# Stepwise edits to a minibinder against a PEP-utilising enzyme mobile domain-containing protein

The target is a PEP-utilising enzyme mobile domain-containing protein.

Target sequence: MKSEEISEIKGFPSSPGLAIGAARVIRLVEQIWEVEPGEILVCPATNPAWTPVFTKIKAVVTDIGGLTSHAAIVSREYGIPAVTGTGIATSVIKTGDIIKVDGDKGIVIILKRASSNPNSFYLPHLP

Starting binder sequence: SLEEYLLENKSEEELAEIFKELAKKSKKGKEYYDIYLKNGGKIFEAKKYFVEFVVLFIKYVNQ

Computed backbone of the complex, before any changes:
Amino acid sequence: MKSEEISEIKGFPSSPGLAIGAARVIRLVEQIWEVEPGEILVCPATNPAWTPVFTKIKAVVTDIGGLTSHAAIVSREYGIPAVTGTGIATSVIKTGDIIKVDGDKGIVIILKRASSNPNSFYLPHLP
Amino acid sequence: SLEEYLLENKSEEELAEIFKELAKKSKKGKEYYDIYLKNGGKIFEAKKYFVEFVVLFIKYVNQ
């Protein structure tokens, strides 16, 4: 079974804290207008022109970036959890998935898929 | 390019007026404009990022 069964994603613990919310997967900067307040931003990397989005989101998850990336630094400034450098977050997570971001441990858990099928719900992987 | 034109020819105050007028055309744009005001117009670290954001907004509202 390949990536379809992945429920836990690891990255750098770039900004501390814990957040649970609906994922918003953005691949192109033009999509920043799709972000709703309280969502968790999931993207390849962040751009300094994206800074206004950080006032709306609960957390950020990136494919690329370390502890000193733009996403990491701005997340710390805004006091929201961040897990960066996951490599696969945008490939695995879908918009509308309910995810848990643990910025202290560098872990993202998919709690529930956006699908209307209740059998696709994933239970959290707790330490 | 429009980004180069705005960067070279518009002050930050003029960019803010453009942003304000664009924000009237979009609920999402108004939300970002309100955020901009709450931060005292200092949300962008450099003018070029403000310009880049405004150009994206122009493209968004002209769809």
């Amino acid at each position: 079974m390949k990536s379809e069964e992945i429920s836990e994603i690891k990255g750098f613990p770039s900004s501390p804290g814990l957040a649970i919310g609906a994922a918003r997967v953005i691949r192109l900067v033009e999509q920043i207008w799709e972000v709703e307040p309280g969502e968790i931003l999931v993207c390849p990397a962040t751009n300094p022109a994206w800074t206004p989005v950080f006032t709306k989101i609960k957390a950020v998850v990136t494919d690329i970036g370390g502890l000193t990336s733009h996403a990491a630094i701005v997340s710390r400034e805004y006091g929201i959890p961040a897990v960066t450098g996951t490599g696969i977050a945008t490939s695995v997570i879908k918009t509308g998935d309910i995810i848990k971001v643990d910025g202290d441990k560098g872990i993202v858990i998919i709690l529930k898929r956006a699908s209307s099928n209740p059998n696709s719900f994933y239970l959290p992987h707790l330490p | 390019s429009l980004e180069e034109y705005l960067l070279e020819n518009k002050s930050e105050e003029e960019l803010a007026e453009i942003f304000k007028e664009l924000a009237k055309k979009s609920k999402k744009g108004k939300e970002y404009y309100d955020i901009y005001l709450k931060n005292g117009g200092k949300i962008f670290e450099a003018k070029k990022y403000f310009v880049e954001f405004v150009v994206l907004f122009i493209k968004y509202v002209n769809q």

All structures and binding effects described here are computed predictions, and none has been measured.

Step 1. F53Q replaces an aromatic residue in helix 4 of the starting binder, which has no reliable pose and so no assignable contacts. The binder with F53Q is expected to bind less avidly than the starting design. Its placement is also uncertain, so contacts cannot explain the decline, and the edit is dropped.

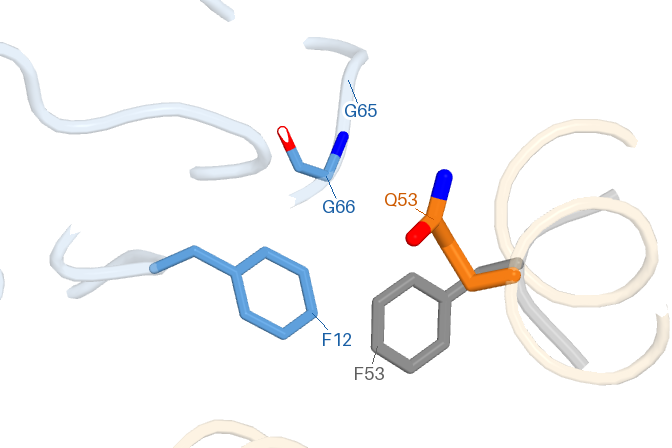
F53Q with the old binder laid onto the new pose, showing the old side chain in gray, the new one in orange and target F12, G65 and G66 in blue. Dashes in these pictures mark polar contacts in a single prediction; some don't hold up in repeat predictions, and the text doesn't count them.

Step 2. I35Q makes a branched hydrophobic position in binder helix 3 polar, again with no known contacts to lose. The substitution reduces predicted affinity. The variant finds no dependable pose either, leaving the cause open, and I35 stays.

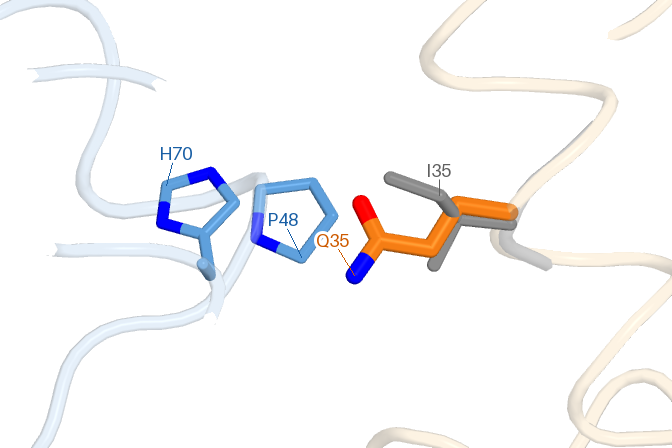
I35Q with target P48 and H70, the old binder laid onto the new pose.

Step 3. I43R puts a long cationic side chain in the loop between binder helices 3 and 4, where the isoleucine has no established partner. If it is introduced, the predicted verdict is impaired binding. The arginine cannot be placed reliably against the target, and the starting design remains the best design so far.

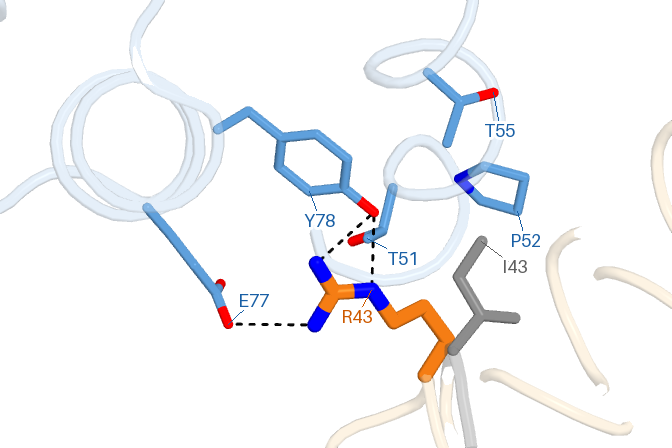
I43R with target T51, P52, T55, E77 and Y78.

Step 4. L56Y enlarges a helix 4 residue of the binder whose contacts are still undefined. The variant is predicted to bind the target worse. The extra bulk may be unwelcome, but no trustworthy pose is available to show it, and the edit is discarded.

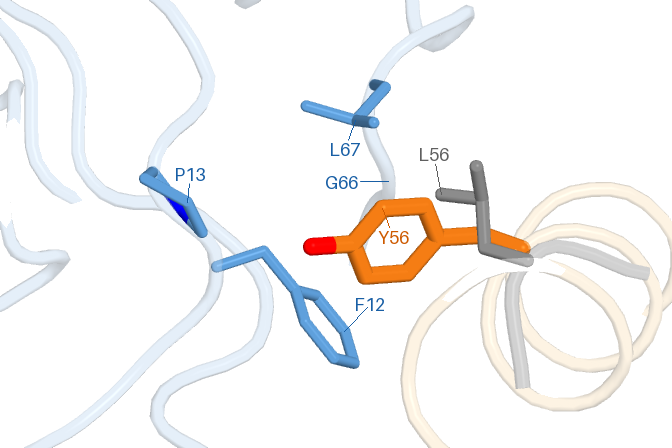
L56Y with target F12, P13, G66 and L67, the old binder laid onto the new pose.

Step 5. N39H exchanges an amide for an imidazole at the end of binder helix 3, where the asparagine has no assignable contacts. Against the starting design, it is predicted to give a better binder. A credible pose now emerges, with H39 grazing target T55 and Y78. A ring that is both flat and polar plausibly suits these hydroxyl-bearing residues, although such light contact hardly explains the settling of the whole complex. N39H is carried forward.

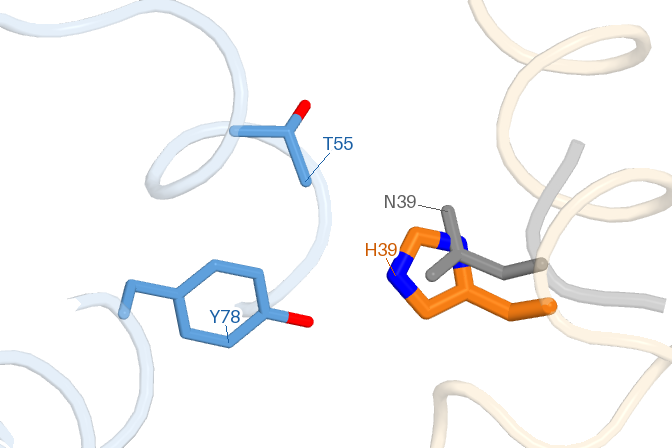
N39H with target T55 and Y78.

Step 6. Y60K alters a residue near the end of binder helix 4 that rests against target W33. The binder with Y60K is expected to bind about as avidly as the best design so far. K60 still lies against the tryptophan, while binder E45 and E52 gain packing on target P48 and A49, respectively. The lysine's hydrocarbon stem may be an adequate substitute for the ring here. With no net gain, Y60 is retained.

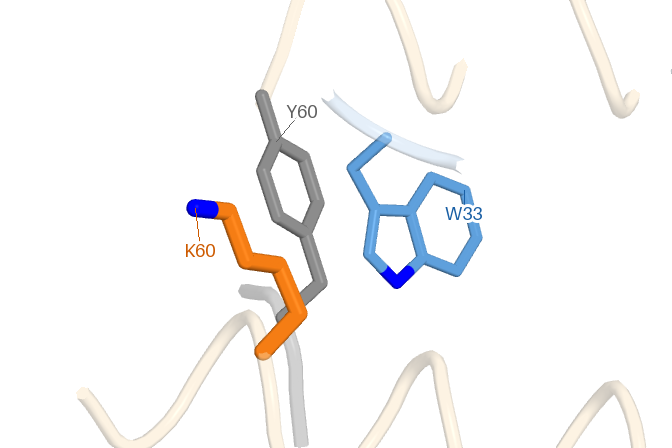
Y60K with target W33.

Step 7. F19M changes a residue in binder helix 2 that has no persistent contact with the target. The substitution sharply reduces predicted affinity, and the pose becomes unreliable. Interface contacts do not account for this; the phenylalanine may instead support the fold that presents the binding helices. F19 stays.

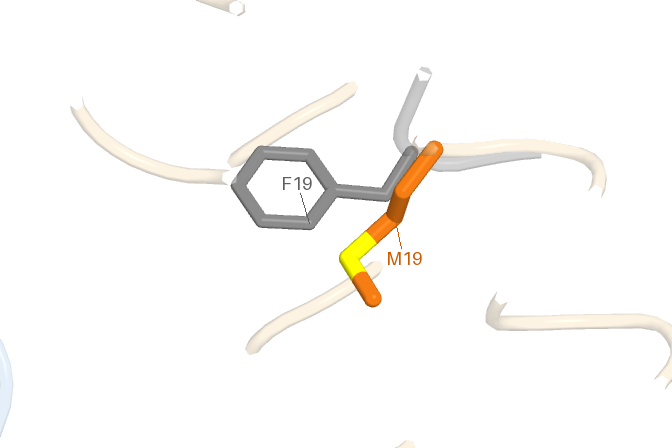
F19M, with no target residue close enough to be drawn.

Step 8. E52N shortens and neutralises a residue in binder helix 4 that only brushes target N47 and A49. With this edit, the computed verdict is weaker binding. The variant has no secure pose. The glutamate's reach or charge may matter more than its faint contacts suggest, and it is kept.

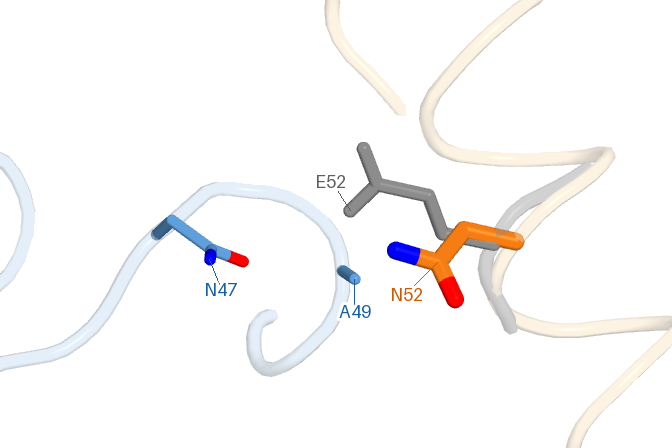
E52N with target N47 and A49.

Step 9. Y49E replaces the tyrosine in binder helix 4 that packs against target P48. The variant is expected to bind worse, and its placement is no longer dependable. Aromatic faces stack well on proline rings, an interaction that a carboxylate is unlikely to reproduce. The edit is dropped.

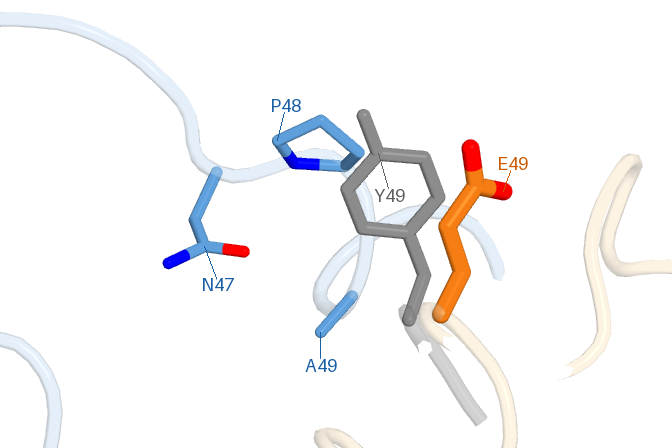
Y49E with target N47, P48 and A49.

Step 10. L56F revisits binder position 56, where the leucine is now seen against target V29 and W33. Relative to the best design so far, it is predicted to leave a much poorer binder. No reliable pose survives. Together with the tyrosine of step 4, this suggests too little room for an aromatic ring, despite the hydrophobic neighbours. The edit is not kept.

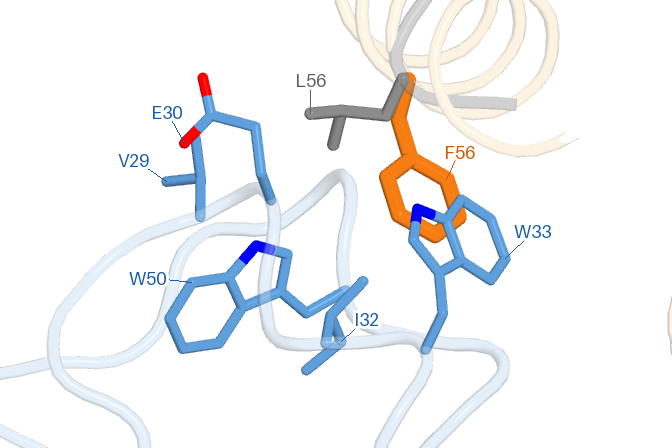
L56F with target V29, E30, I32, W33 and W50, the variant laid onto the earlier design's pose.

Step 11. I35L swaps isomers at a binder position that packs against target T55 and K56. The binder with I35L is expected to bind far less avidly than the best design so far. The model can no longer place it with confidence. Leucine preserves size and hydrophobicity but moves the branch point, so the fit probably depends on the shape of isoleucine, which glutamine also lacks. I35 stays.

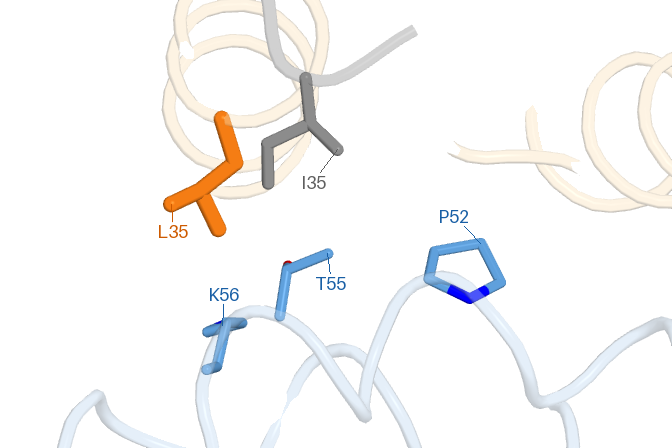
I35L with target P52, T55 and K56.

Step 12. Y49K puts a positive charge in place of the binder ring lying on target P48. The substitution greatly reduces predicted affinity and leaves the pose undefined. Since both charges fare poorly here, loss of the tyrosine is a likelier cause than the sign of the charge. Y49 is retained.

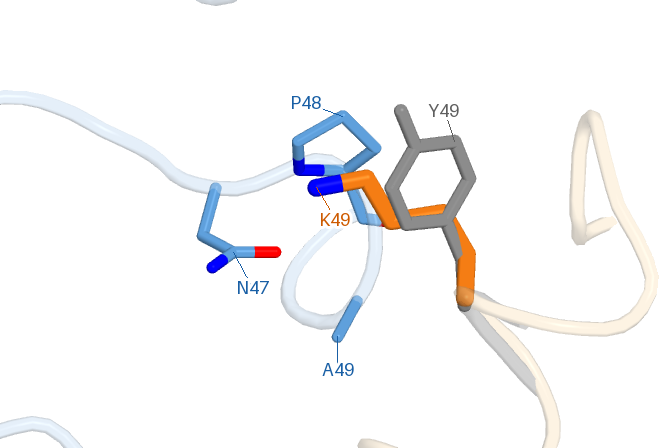
Y49K with target N47, P48 and A49, the variant laid onto the earlier design's pose.

Step 13. K28R changes a heavily engaged residue in binder helix 3. The lysine hydrogen-bonds to the backbone of target W33 and V35, packs on W33 and forms a salt bridge with target E36, while lying near the like charge of target K56. If arginine is introduced, the predicted verdict is severe impairment. No convincing pose remains. The charge is conserved, so the broad, planar guanidinium probably fits badly where a compact ammonium group serves several partners. K28 stays.

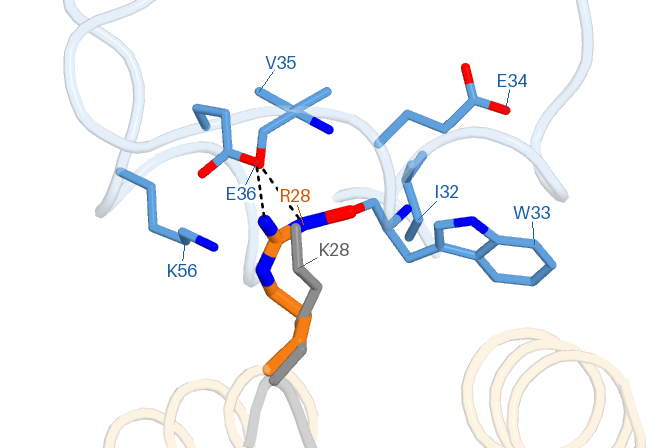
K28R with target I32, W33, E34, V35, E36 and K56.

Step 14. F53H introduces a smaller, polar ring where the binder's phenylalanine packs against target W33 and P52. The variant is predicted to bind much worse, and it cannot be positioned reliably. As glutamine also fares poorly in step 1, this site appears to need a nonpolar side chain rather than simply a ring. The edit is discarded.

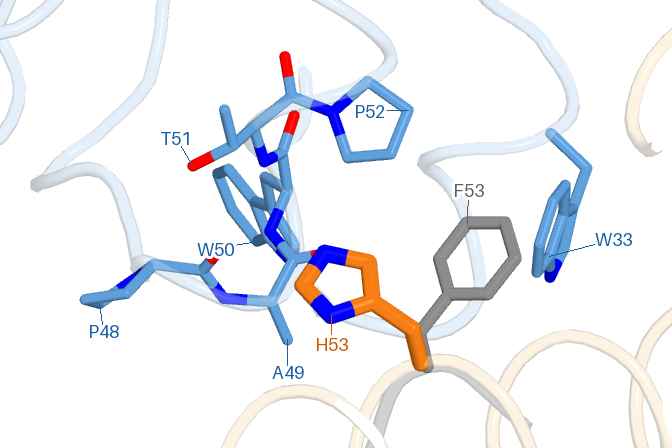
F53H with target W33, P48, A49, W50, T51 and P52, the variant laid onto the earlier design's pose.

Step 15. F57M alters the binder residue one helical turn further on, which also contacts target W33. Against the best design so far, it is predicted to yield a better binder. M57 has the same partner, so the contacts alone do not explain the gain. A flexible thioether may adapt to the indole more readily than a rigid phenyl ring. F57M is carried forward with N39H.

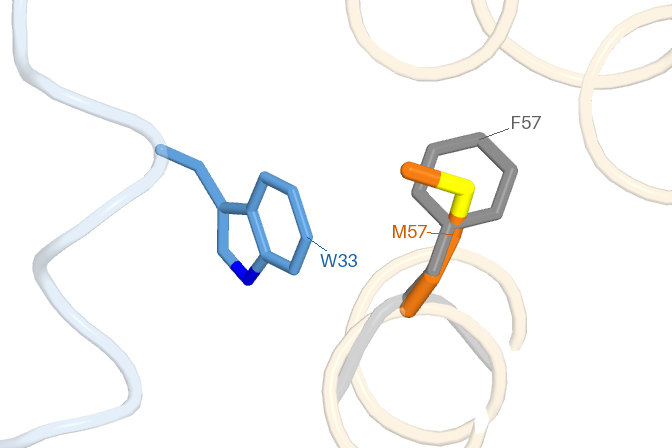
F57M with target W33.

Step 16. L56A trims the binder leucine lying against target V29 and W33 to a methyl group. The binder with L56A is expected to bind more avidly than the best design so far. A56 contacts target V29 and E30 and no longer touches W33. Elsewhere, binder Y32 gains a hydrogen bond to the backbone of target I32, binder H39 gains one to target Y78, and binder I43 packs on target T51, although binder I35 loses its packing on target K56. Less bulk probably lets the binder seat more favorably, consistent with the results for tyrosine and phenylalanine. L56A is carried forward.

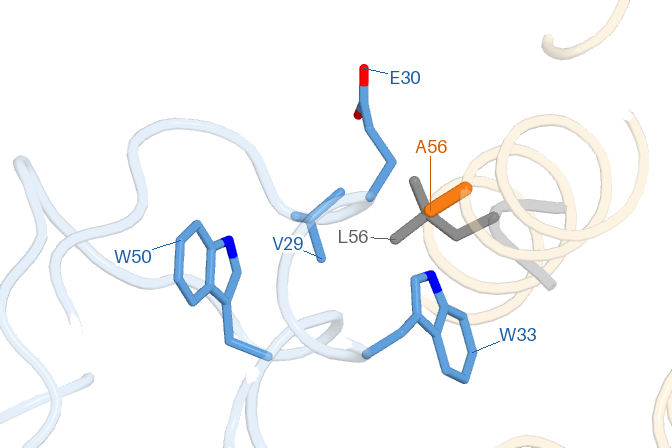
L56A with target V29, E30, W33 and W50.

Step 17. A56F places a large ring where the binder's alanine meets target V29 and E30. The substitution strongly reduces predicted affinity. As in step 10, phenylalanine leaves the binder without a dependable pose, reinforcing the inference that space here is tight. A56 stays.

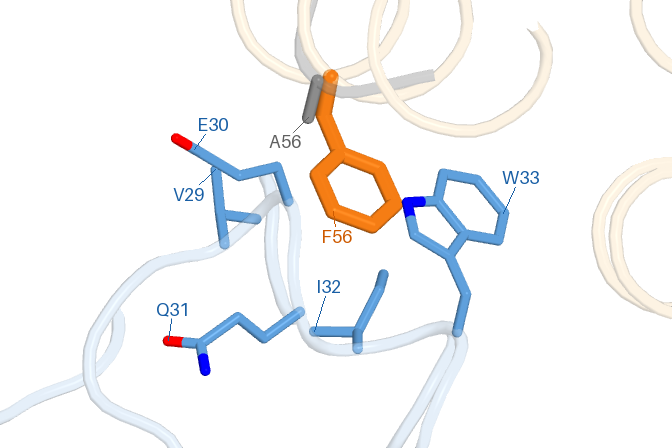
A56F with target V29, E30, Q31, I32 and W33, the variant laid onto the earlier design's pose.

Step 18. G29V adds a side chain in binder helix 3, where the glycine makes only marginal contact with target W33. With this edit, the computed verdict is improved binding. Binder V29 now packs against the tryptophan, probably filling space that glycine leaves empty and burying more of the indole. G29V joins the retained edits.

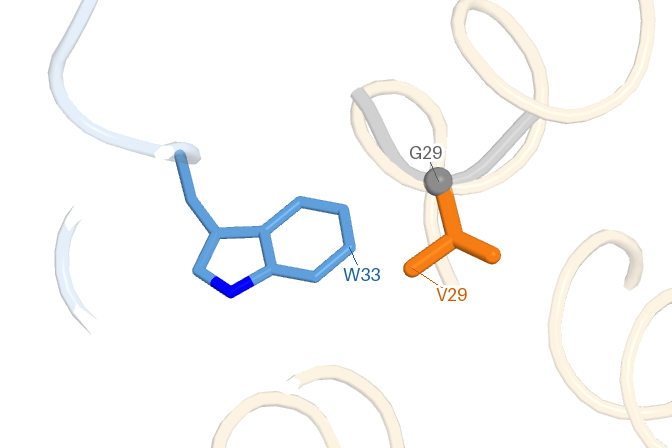
G29V with target W33.

Step 19. Y49S removes the binder ring that now spans target N47, P48 and A49. The variant is predicted to bind the target far worse. S49 reaches only P48, and two other contacts disappear: binder I35 with target P52, and binder E45 with target P48. Serine keeps a hydroxyl but, like glutamate and lysine, offers no aromatic face, which suggests that the ring helps hold this side of the interface in place. The edit is dropped.

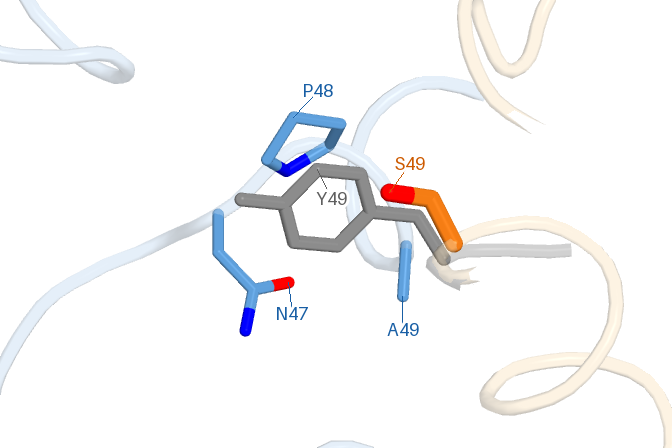
Y49S with target N47, P48 and A49.

The best design overall is G29V/N39H/L56A/F57M. It is predicted to bind far better than the starting design, and its interface is modelled with confidence.

Final binder sequence: SLEEYLLENKSEEELAEIFKELAKKSKKVKEYYDIYLKHGGKIFEAKKYFVEFVVAMIKYVNQ

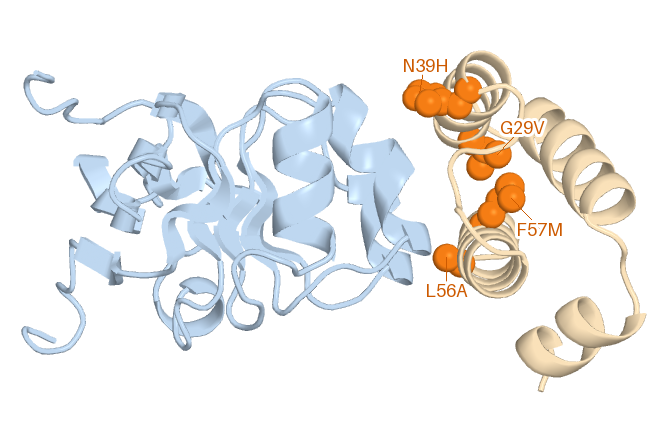
The whole final complex, with the target in pale blue, the binder in pale orange and the side chains that differ from the start as orange spheres.

The predictions favor a binder that surrounds target W33, here with K28, V29 and Y32 from helix 3 and F53, M57 and Y60 from helix 4. They prefer valine to glycine at binder position 29, methionine to phenylalanine at 57, and phenylalanine to polar residues at 53, while 60 accepts tyrosine or lysine. Binder position 28 is best served by lysine, which bonds to the target backbone and pairs with target E36. Position 56, facing target V29 and E30, does best with a small side chain.

Along the target stretch from N47 to K56, the models favor binder Y49 over target N47, P48 and A49, binder E52 hydrogen-bonded to target N47, and binder I35 against target P52, T55 and K56. The binder's loop adds nonpolar packing, with I43 on target T51 and P52 and F44 on target A49 and P52, and binder H39 hydrogen-bonds to target Y78. Salt bridges from binder E31 to target K56 and from binder K59 to target E30 also appear, although no step tests them.

In the binder, the predictions argue against aromatic bulk at 56, polar replacements at 53, loss of the ring at 49, arginine at 43 and asparagine at 52. They also caution against seemingly mild edits such as K28R and I35L, and against treating F19 as dispensable merely because it makes no steady contact with the target.